Q: The target is a DUF7572 domain-containing protein from an unclassified Rhodococcus, possibly just one domain of it: MPTATLIEESMSWWQPGTNLYRLSKPLDGHEWIAISVPQNAYDSDATVHPSTAYGASVADHDGNGLVPLRRYPDLTHAETLLAIGYEVTDGTYS

The starting binder is a nanobody: EVQLVESGGGLVQPGGSLRLSCAASGFTFSLYYMAWFRQAPGKEREFVAESERDGTTYYGASVVGRFTMSRDDSKNTVYLQMNSLRAEDTAVYYCAALYVSPSGRVSLYWGQGTLVTVSS

This is the structural model for those sequences.
């Protein structure tokens, strides 16, 4: 049962509402993803982007890091994780 | 005891170069994602560079083409070679180490930082 570990909430070098996750099973070959949920009236789509462990953008297979892996209207972060088949877990910090 | 110790900071003129080191101890170095961040006074911490466990590197837009990160697993050390330095590179530079276990336990450590001042 694949899990998504929350690594960072509201990453300051991404747009607001962006969370970083590590996946126990890669999504489209990516074990790190960023999920953005916009907080404005002009865009309600949740987007899933490939990421690095520290939240840097990663180009897709065609070299375009701006195209999301998935896009869903009107989902929260948790609903987006369920839609892509992952259970969220909170990271445990030592 | 986990330790990350940055060194190599100092005063340098614009256009100059400086090499930072971060010596790590207290954990299995080869398992960790290593990174450099920096923080200038009054600003939020900014991503500078990261090294994946296999040595693949990624850079922040403000430093790409000027800075090179490398890691030496035999010495438990990461480096940041900074070239073509500018006044806006003035900051305290921090080393970071991140591991996420198979069970989802997150280990994230930060060093104390080393000051880089770029001034004519």
């Amino acid at each position: 049962m694949p899990t998504a570990t929350l690594i960072e909430e509201s990453m300051s070098w991404w747009q607001p509402g962006t969370n970083l996750y590590r996946l126990s099973k890669p999504l489209d070959g990516h074990e790190w993803i960023a999920i953005s949920v916009p907080q404005n009236a002009y865009d309600s789509d949740a987007t899933v982007h490939p990421s690095t462990a520290y939240g840097a953008s990663v180009a897709d297979h065609d070299g375009n890091g701006l195209v999301p892996l998935r896009r869903y209207p009107d989902l929260t972060h948790a609903e987006t994780l369920l839609a892509i088949g992952y259970e969220v877990t909170d990271g445990t910090y030592s | 005891e986990v330790q990350l110790v940055e060194s190599g900071g100092g005063l340098v003129q614009p256009g100059g170069s400086l090499r930072l080191s971060c010596a790590a101890s207290g954990f299995t170095f080869s398992l960790y994602y290593m990174a450099w961040f920096r923080q200038a006074p009054g600003k939020e911490r900014e991503f500078v560079a990261e090294s994946e466990r296999d040595g693949t590197t990624y850079y922040g837009a403000s430093v790409v083409g000027r800075f090179t990160m490398s890691r030496d697993d035999s010495k438990n050390t990461v480096y940041l070679q900074m070239n073509s330095l500018r006044a806006e590179d003035t900051a305290v530079y921090y080393c970071a180490a991140l591991y996420v276990s198979p069970s989802g336990r997150v280990s994230l450590y930060w060093g104390q930082g080393t000051l880089v001042t770029v001034s004519s």

Where do they meet?

A: The nanobody's CDR loops and part of its framework surround the target's Tyr54, reaching nearby Thr52, Ala53, Trp13 and Trp32. CDR3 also runs along the target's tail, Thr92 to Ser94. All structures and binding effects here are computed, so however believable, they remain unmeasured. Numbering is sequential along each chain, with no antibody scheme. The reference is the best design so far, initially this one.

Q: The binder's Tyr33, in CDR1, contacts target Trp32, Ala53 and Tyr54. What does isoleucine in its place do?

A: It scores above the start and becomes the reference. Ile33 gives up Trp32 but keeps the other two, including a backbone hydrogen bond to Tyr54. A compact, branched side chain may fit better here.

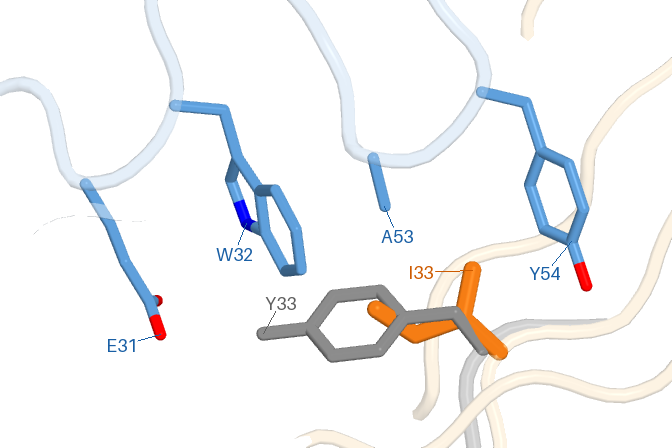
Isoleucine (orange) in place of Tyr33 (gray), with target Glu31, Trp32, Ala53 and Tyr54 (blue). In every panel, a dashed line is a polar contact in that particular model; only those that persist from model to model count as bonds in the text.

Q: And threonine in place of CDR3's Pro102, which only grazes target Arg22?

A: The modelled interface is essentially unchanged, so proline stays. Threonine is just as peripheral.

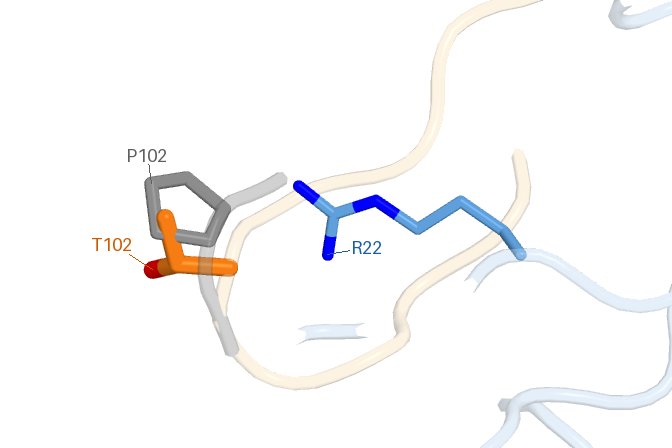
Threonine in place of Pro102, with target Arg22.

Q: What about tyrosine in place of Ile33, with alanines in place of Val100 and Ser107? Ile33 lies against target Ala53 and Tyr54, Val100 against Arg22 and Trp32, and Ser107 hydrogen-bonds to Ser94.

A: This scores far below the reference, with no reliable placement on the target. The alanines may remove useful contacts while tyrosine undoes the earlier gain, but their shares cannot be separated.

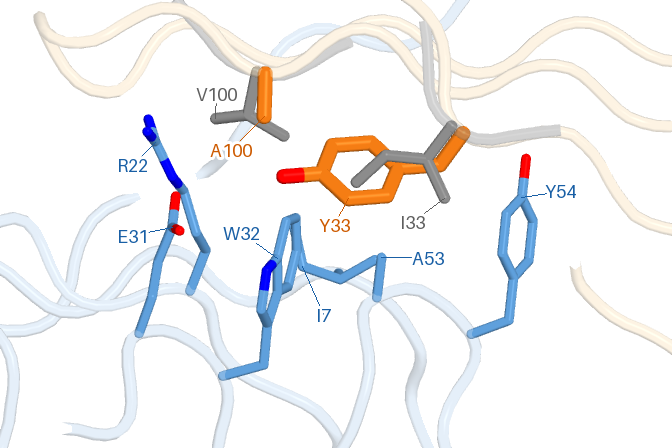
Tyrosine in place of Ile33 and alanine in place of Val100, with target Arg22, Trp32 and Tyr54.

Q: The binder's Glu52, in CDR2, brushes target Thr52 and Ala53. How does aspartate fare there?

A: The modelled interface improves, and Asp52 is carried forward. It makes no lasting target contact, so the contacts leave the gain unexplained.

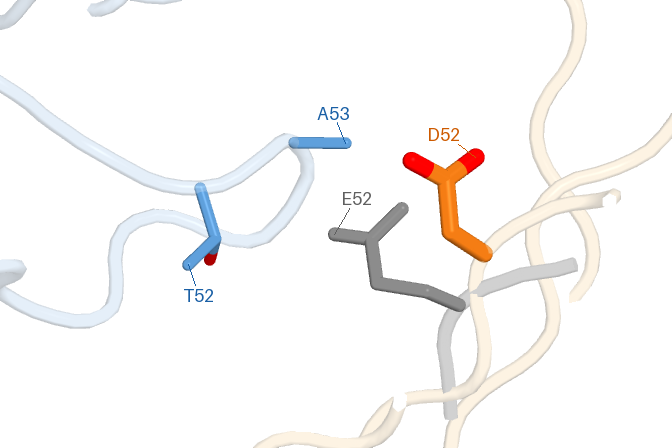
Aspartate in place of Glu52, with target Thr52 and Ala53.

Q: CDR3's Leu98 nestles against target Trp32, Ala53 and Tyr54. What about lysine in its place?

A: The modelled interface deteriorates sharply, leaving no dependable pose. Burying a charge among these nonpolar surfaces is probably costly.

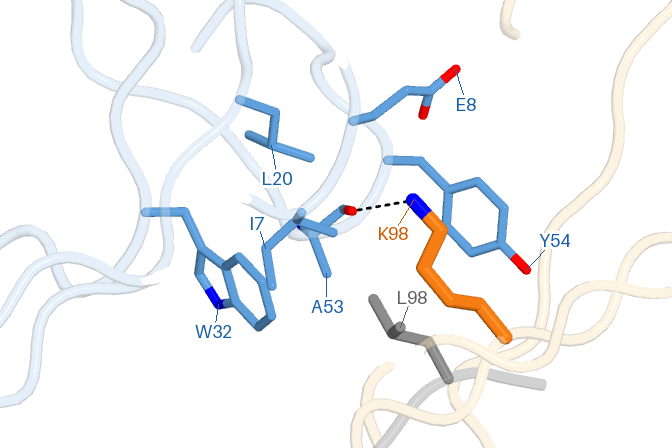
Lysine in place of Leu98, with target Trp32, Ala53 and Tyr54.

Q: Suppose leucine goes in place of CDR2's Tyr58, which touches target Thr52, and aspartate in place of Val100, which touches Thr5, Arg22 and Trp32?

A: The pair scores far below the reference, and its position is uncertain. Lost packing at either site could be responsible.

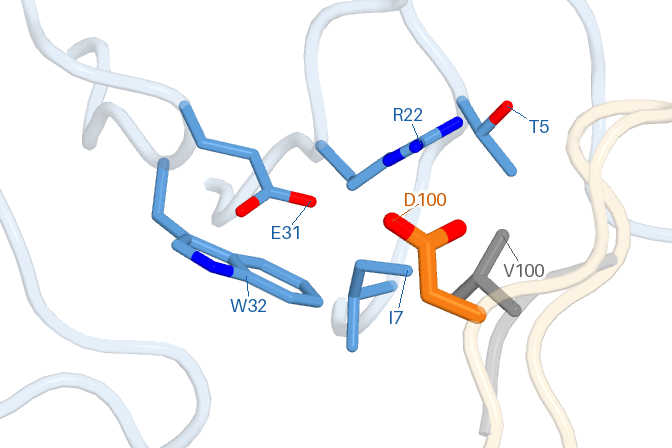
Aspartate in place of Val100, overlaid on the earlier pose, with target Thr5, Arg22 and Trp32.

Q: Val106 contacts target Tyr93 and pairs backbones with Thr92 and Ser94, while Ser107 hydrogen-bonds to Ser94. What about isoleucine in place of Val106 and methionine in place of Ser107?

A: Together they score above the reference and are kept. Ile106 reaches target Thr5, Ile7, Arg22 and Thr92, its backbone now pairing with Tyr93, and Met107 rests on Ser94. The framework gains contacts with target Ser12 and Trp13, though a few others fade. Broader nonpolar packing may help, but neither edit earns the credit alone.

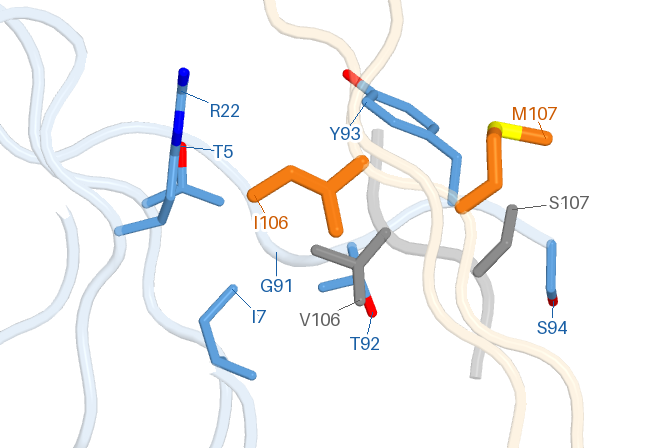
Isoleucine in place of Val106 and methionine in place of Ser107, with target Thr5, Ile7, Arg22 and Gly91 to Ser94.

Q: What follows from threonine in place of CDR3's Gly104, which skims target Arg22?

A: The modelled interface deteriorates, so glycine stays. Thr104 gains a backbone bond to target Thr92, but the binder's Ile106 loses Arg22, and its Ala97 and Leu108 lose Tyr54. The loop may need glycine's flexibility.

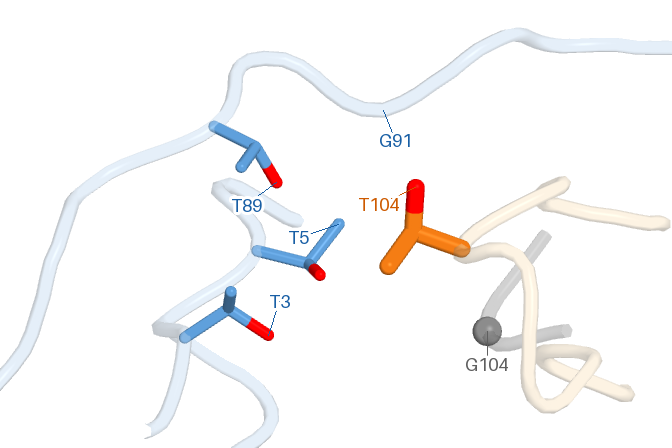
Threonine in place of Gly104, with the old binder overlaid on the new pose, near target Thr3, Thr5, Thr89 and Gly91.

Q: And asparagine in place of the binder's Leu31, a CDR1 residue with no regular target contact?

A: It scores level with the reference and is not kept. Asn31 also stays clear of the target, although the binder's Met107 slips off Ser94.

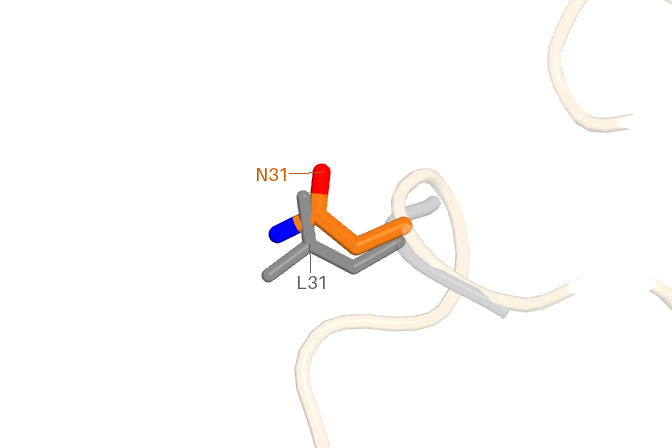
Asparagine in place of Leu31, with no target residue close enough to show.

Q: Ala97 and Leu98 both make backbone hydrogen bonds to target Tyr54, and Leu98 also touches Trp32. What about isoleucine in place of Ala97 and valine in place of Leu98?

A: The design falls far below the reference, without a convincing pose. Two side chains that branch near the backbone might distort this stretch, though either could suffice.

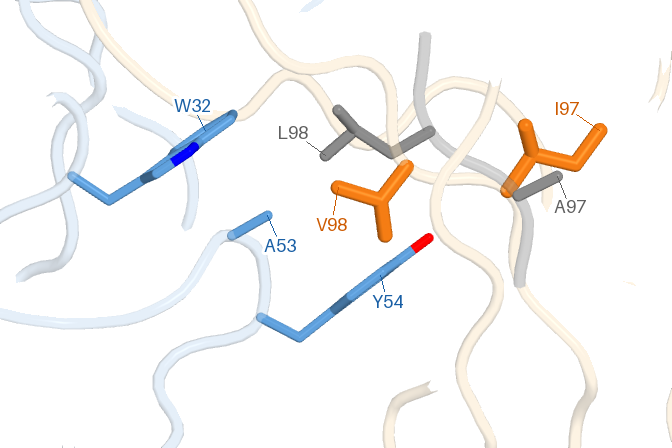
Isoleucine in place of Ala97 and valine in place of Leu98, overlaid on the earlier pose, with target Trp32, Ala53 and Tyr54.

Q: How does valine do in place of Ile33, which sits against target Ala53 and Tyr54?

A: It scores far below the reference. Val33 keeps the same partners, but the binder's Ala97, Ile106 and Met107 lose Tyr54, Arg22 and Ser94 respectively, while other contacts appear. Perhaps valine underfills a space where tyrosine is bulky; the contacts hardly explain so large a drop.

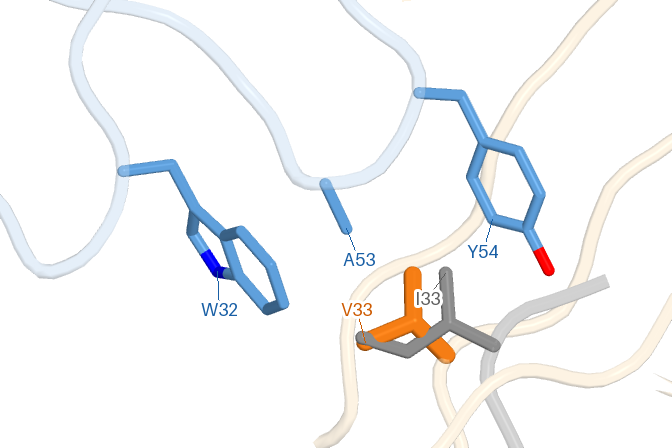
Valine in place of Ile33, with target Trp32, Ala53 and Tyr54.

Q: And glycine in place of CDR3's Tyr99, which has no stable target contact?

A: The modelled interface holds about steady, and the reference stands. Gly99 makes no contact either, and the binder's Ile106 and Met107 lose target Thr5 and Ser94. The ring seems dispensable.

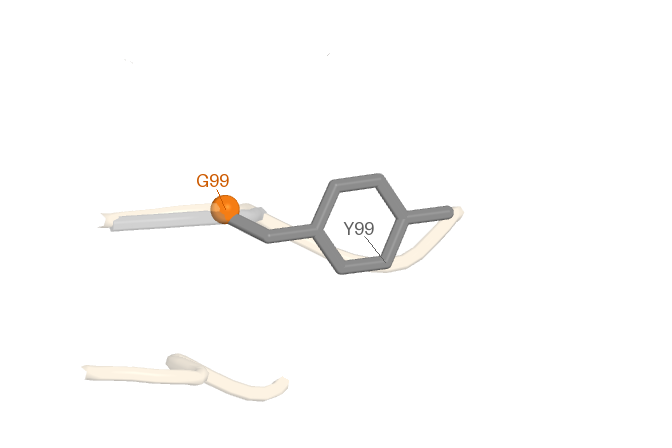
Glycine in place of Tyr99, with no target residue close enough to show.

Q: What about glycine in place of Tyr99 plus aspartates in place of Val100 and Ser101? Of these, only Val100 touches the target, at Trp32.

A: The modelled interface improves, and all three join the reference. Asp100 forms a salt bridge with target Arg22, while Gly99 and Asp101 stay out of contact. The charge pairing is a plausible cause, though not isolated. Glycine alone changes little, and Asp100 also appears in the low-scoring design with Leu58, so context matters.

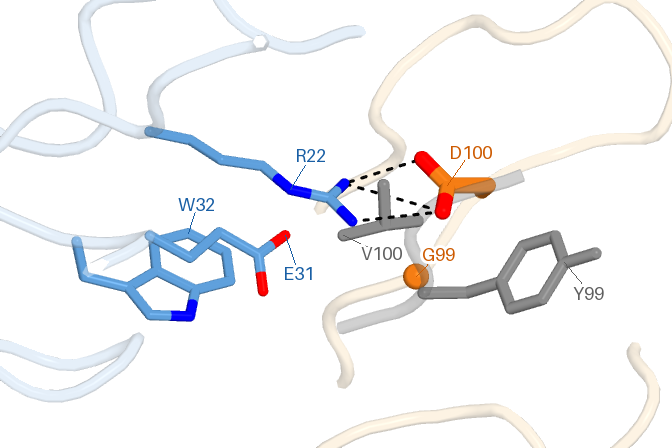
Glycine in place of Tyr99 and aspartate in place of Val100, with target Arg22, Glu31 and Trp32.

Q: CDR2's Glu50 hydrogen-bonds to target Thr52 and the backbone of Ala53 and Tyr54. CDR3's Leu108 touches Thr92 and pairs backbones with Tyr93. What about methionine in place of each?

A: This scores far below the reference, with no trustworthy pose. Methionine cannot reproduce the carboxylate's hydrogen bonds, a likely cost, though Met108 may contribute.

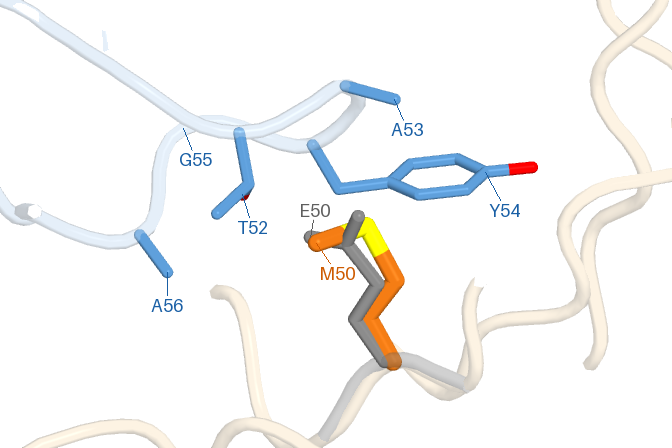
Methionine in place of Glu50, overlaid on the earlier pose, with target Thr52 to Ala56.

Q: Consider leucine in place of Glu50, methionine in place of Ala97 and isoleucine in place of Leu98. All three original residues engage target Tyr54.

A: The modelled interface deteriorates severely, and no clear pose emerges. Lost hydrogen bonds, crowding and altered shape are all possible causes.

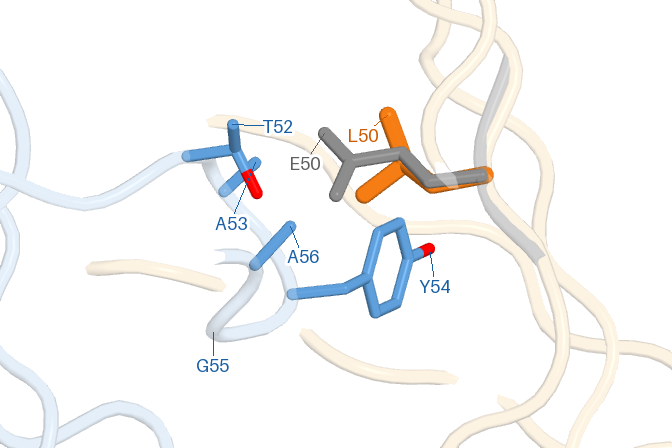
Leucine in place of Glu50, overlaid on the earlier pose, with target Thr52 to Ala56.

Q: And leucine in place of Ile106, which contacts target Thr5, Arg22, Thr92 and Tyr93?

A: The two score about alike, so isoleucine stays. Leu106 keeps those contacts and adds Ile7, suggesting this patch accepts either shape.

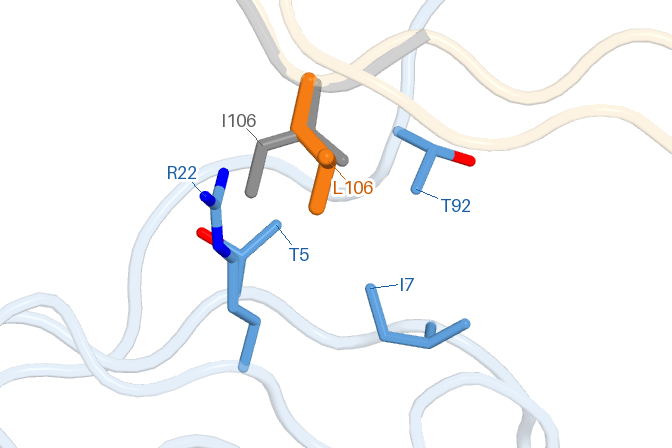
Leucine in place of Ile106, with target Thr5, Ile7, Arg22 and Thr92.

Q: What about asparagine in place of Leu98, against target Trp32, Ala53 and Tyr54, with alanine in place of Leu108, against Thr92 and Tyr93?

A: The design scores far below the reference and cannot be placed with confidence. Both edits remove nonpolar bulk, so either could be to blame.

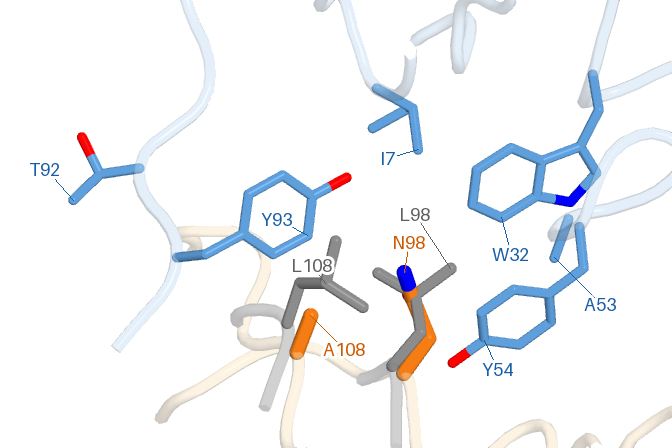
Asparagine in place of Leu98 and alanine in place of Leu108, with target Trp32, Ala53, Tyr54, Thr92 and Tyr93.

Q: Which design comes out best overall?

A: The one carrying Ile33, Asp52, Gly99, Asp100, Asp101, Ile106 and Met107. It scores far above the start, with a confidently predicted interface. Its sequence is: EVQLVESGGGLVQPGGSLRLSCAASGFTFSLYIMAWFRQAPGKEREFVAESDRDGTTYYGASVVGRFTMSRDDSKNTVYLQMNSLRAEDTAVYYCAALGDDPSGRIMLYWGQGTLVTVSS

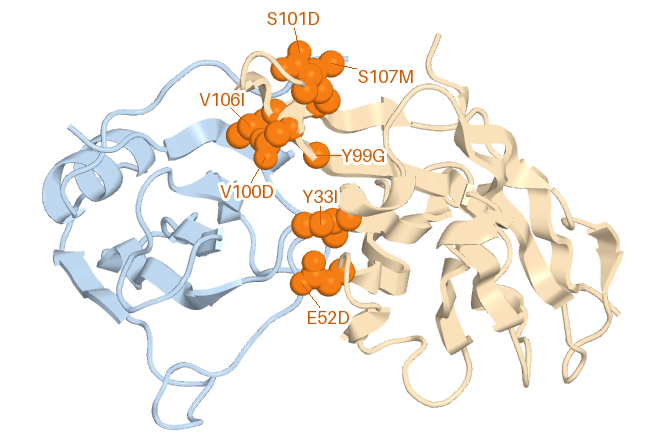
The final complex, with the target pale blue, the binder pale orange and side chains that differ from the start as orange spheres.

Q: What does this target want from a binder?

A: The predictions favor enclosing target Tyr54 with the binder's Ile33, Leu98, small Ala35 and Ala96, and aromatic Phe37 and Phe47, while Glu50 supplies hydrogen bonds. They also favor CDR3 pairing backbones with target Tyr93, with isoleucine or leucine at 106 and nonpolar residues at 107 and 108. Charge appears useful at the edges, where Asp100 meets target Arg22 and framework Arg45 meets target Glu8.

They disfavor lysine at binder position 98, valine or, less severely, tyrosine at 33, and threonine at 104. Every design that replaces Leu98 or Glu50 scores far below its reference, although most carry other edits too, so both are best preserved.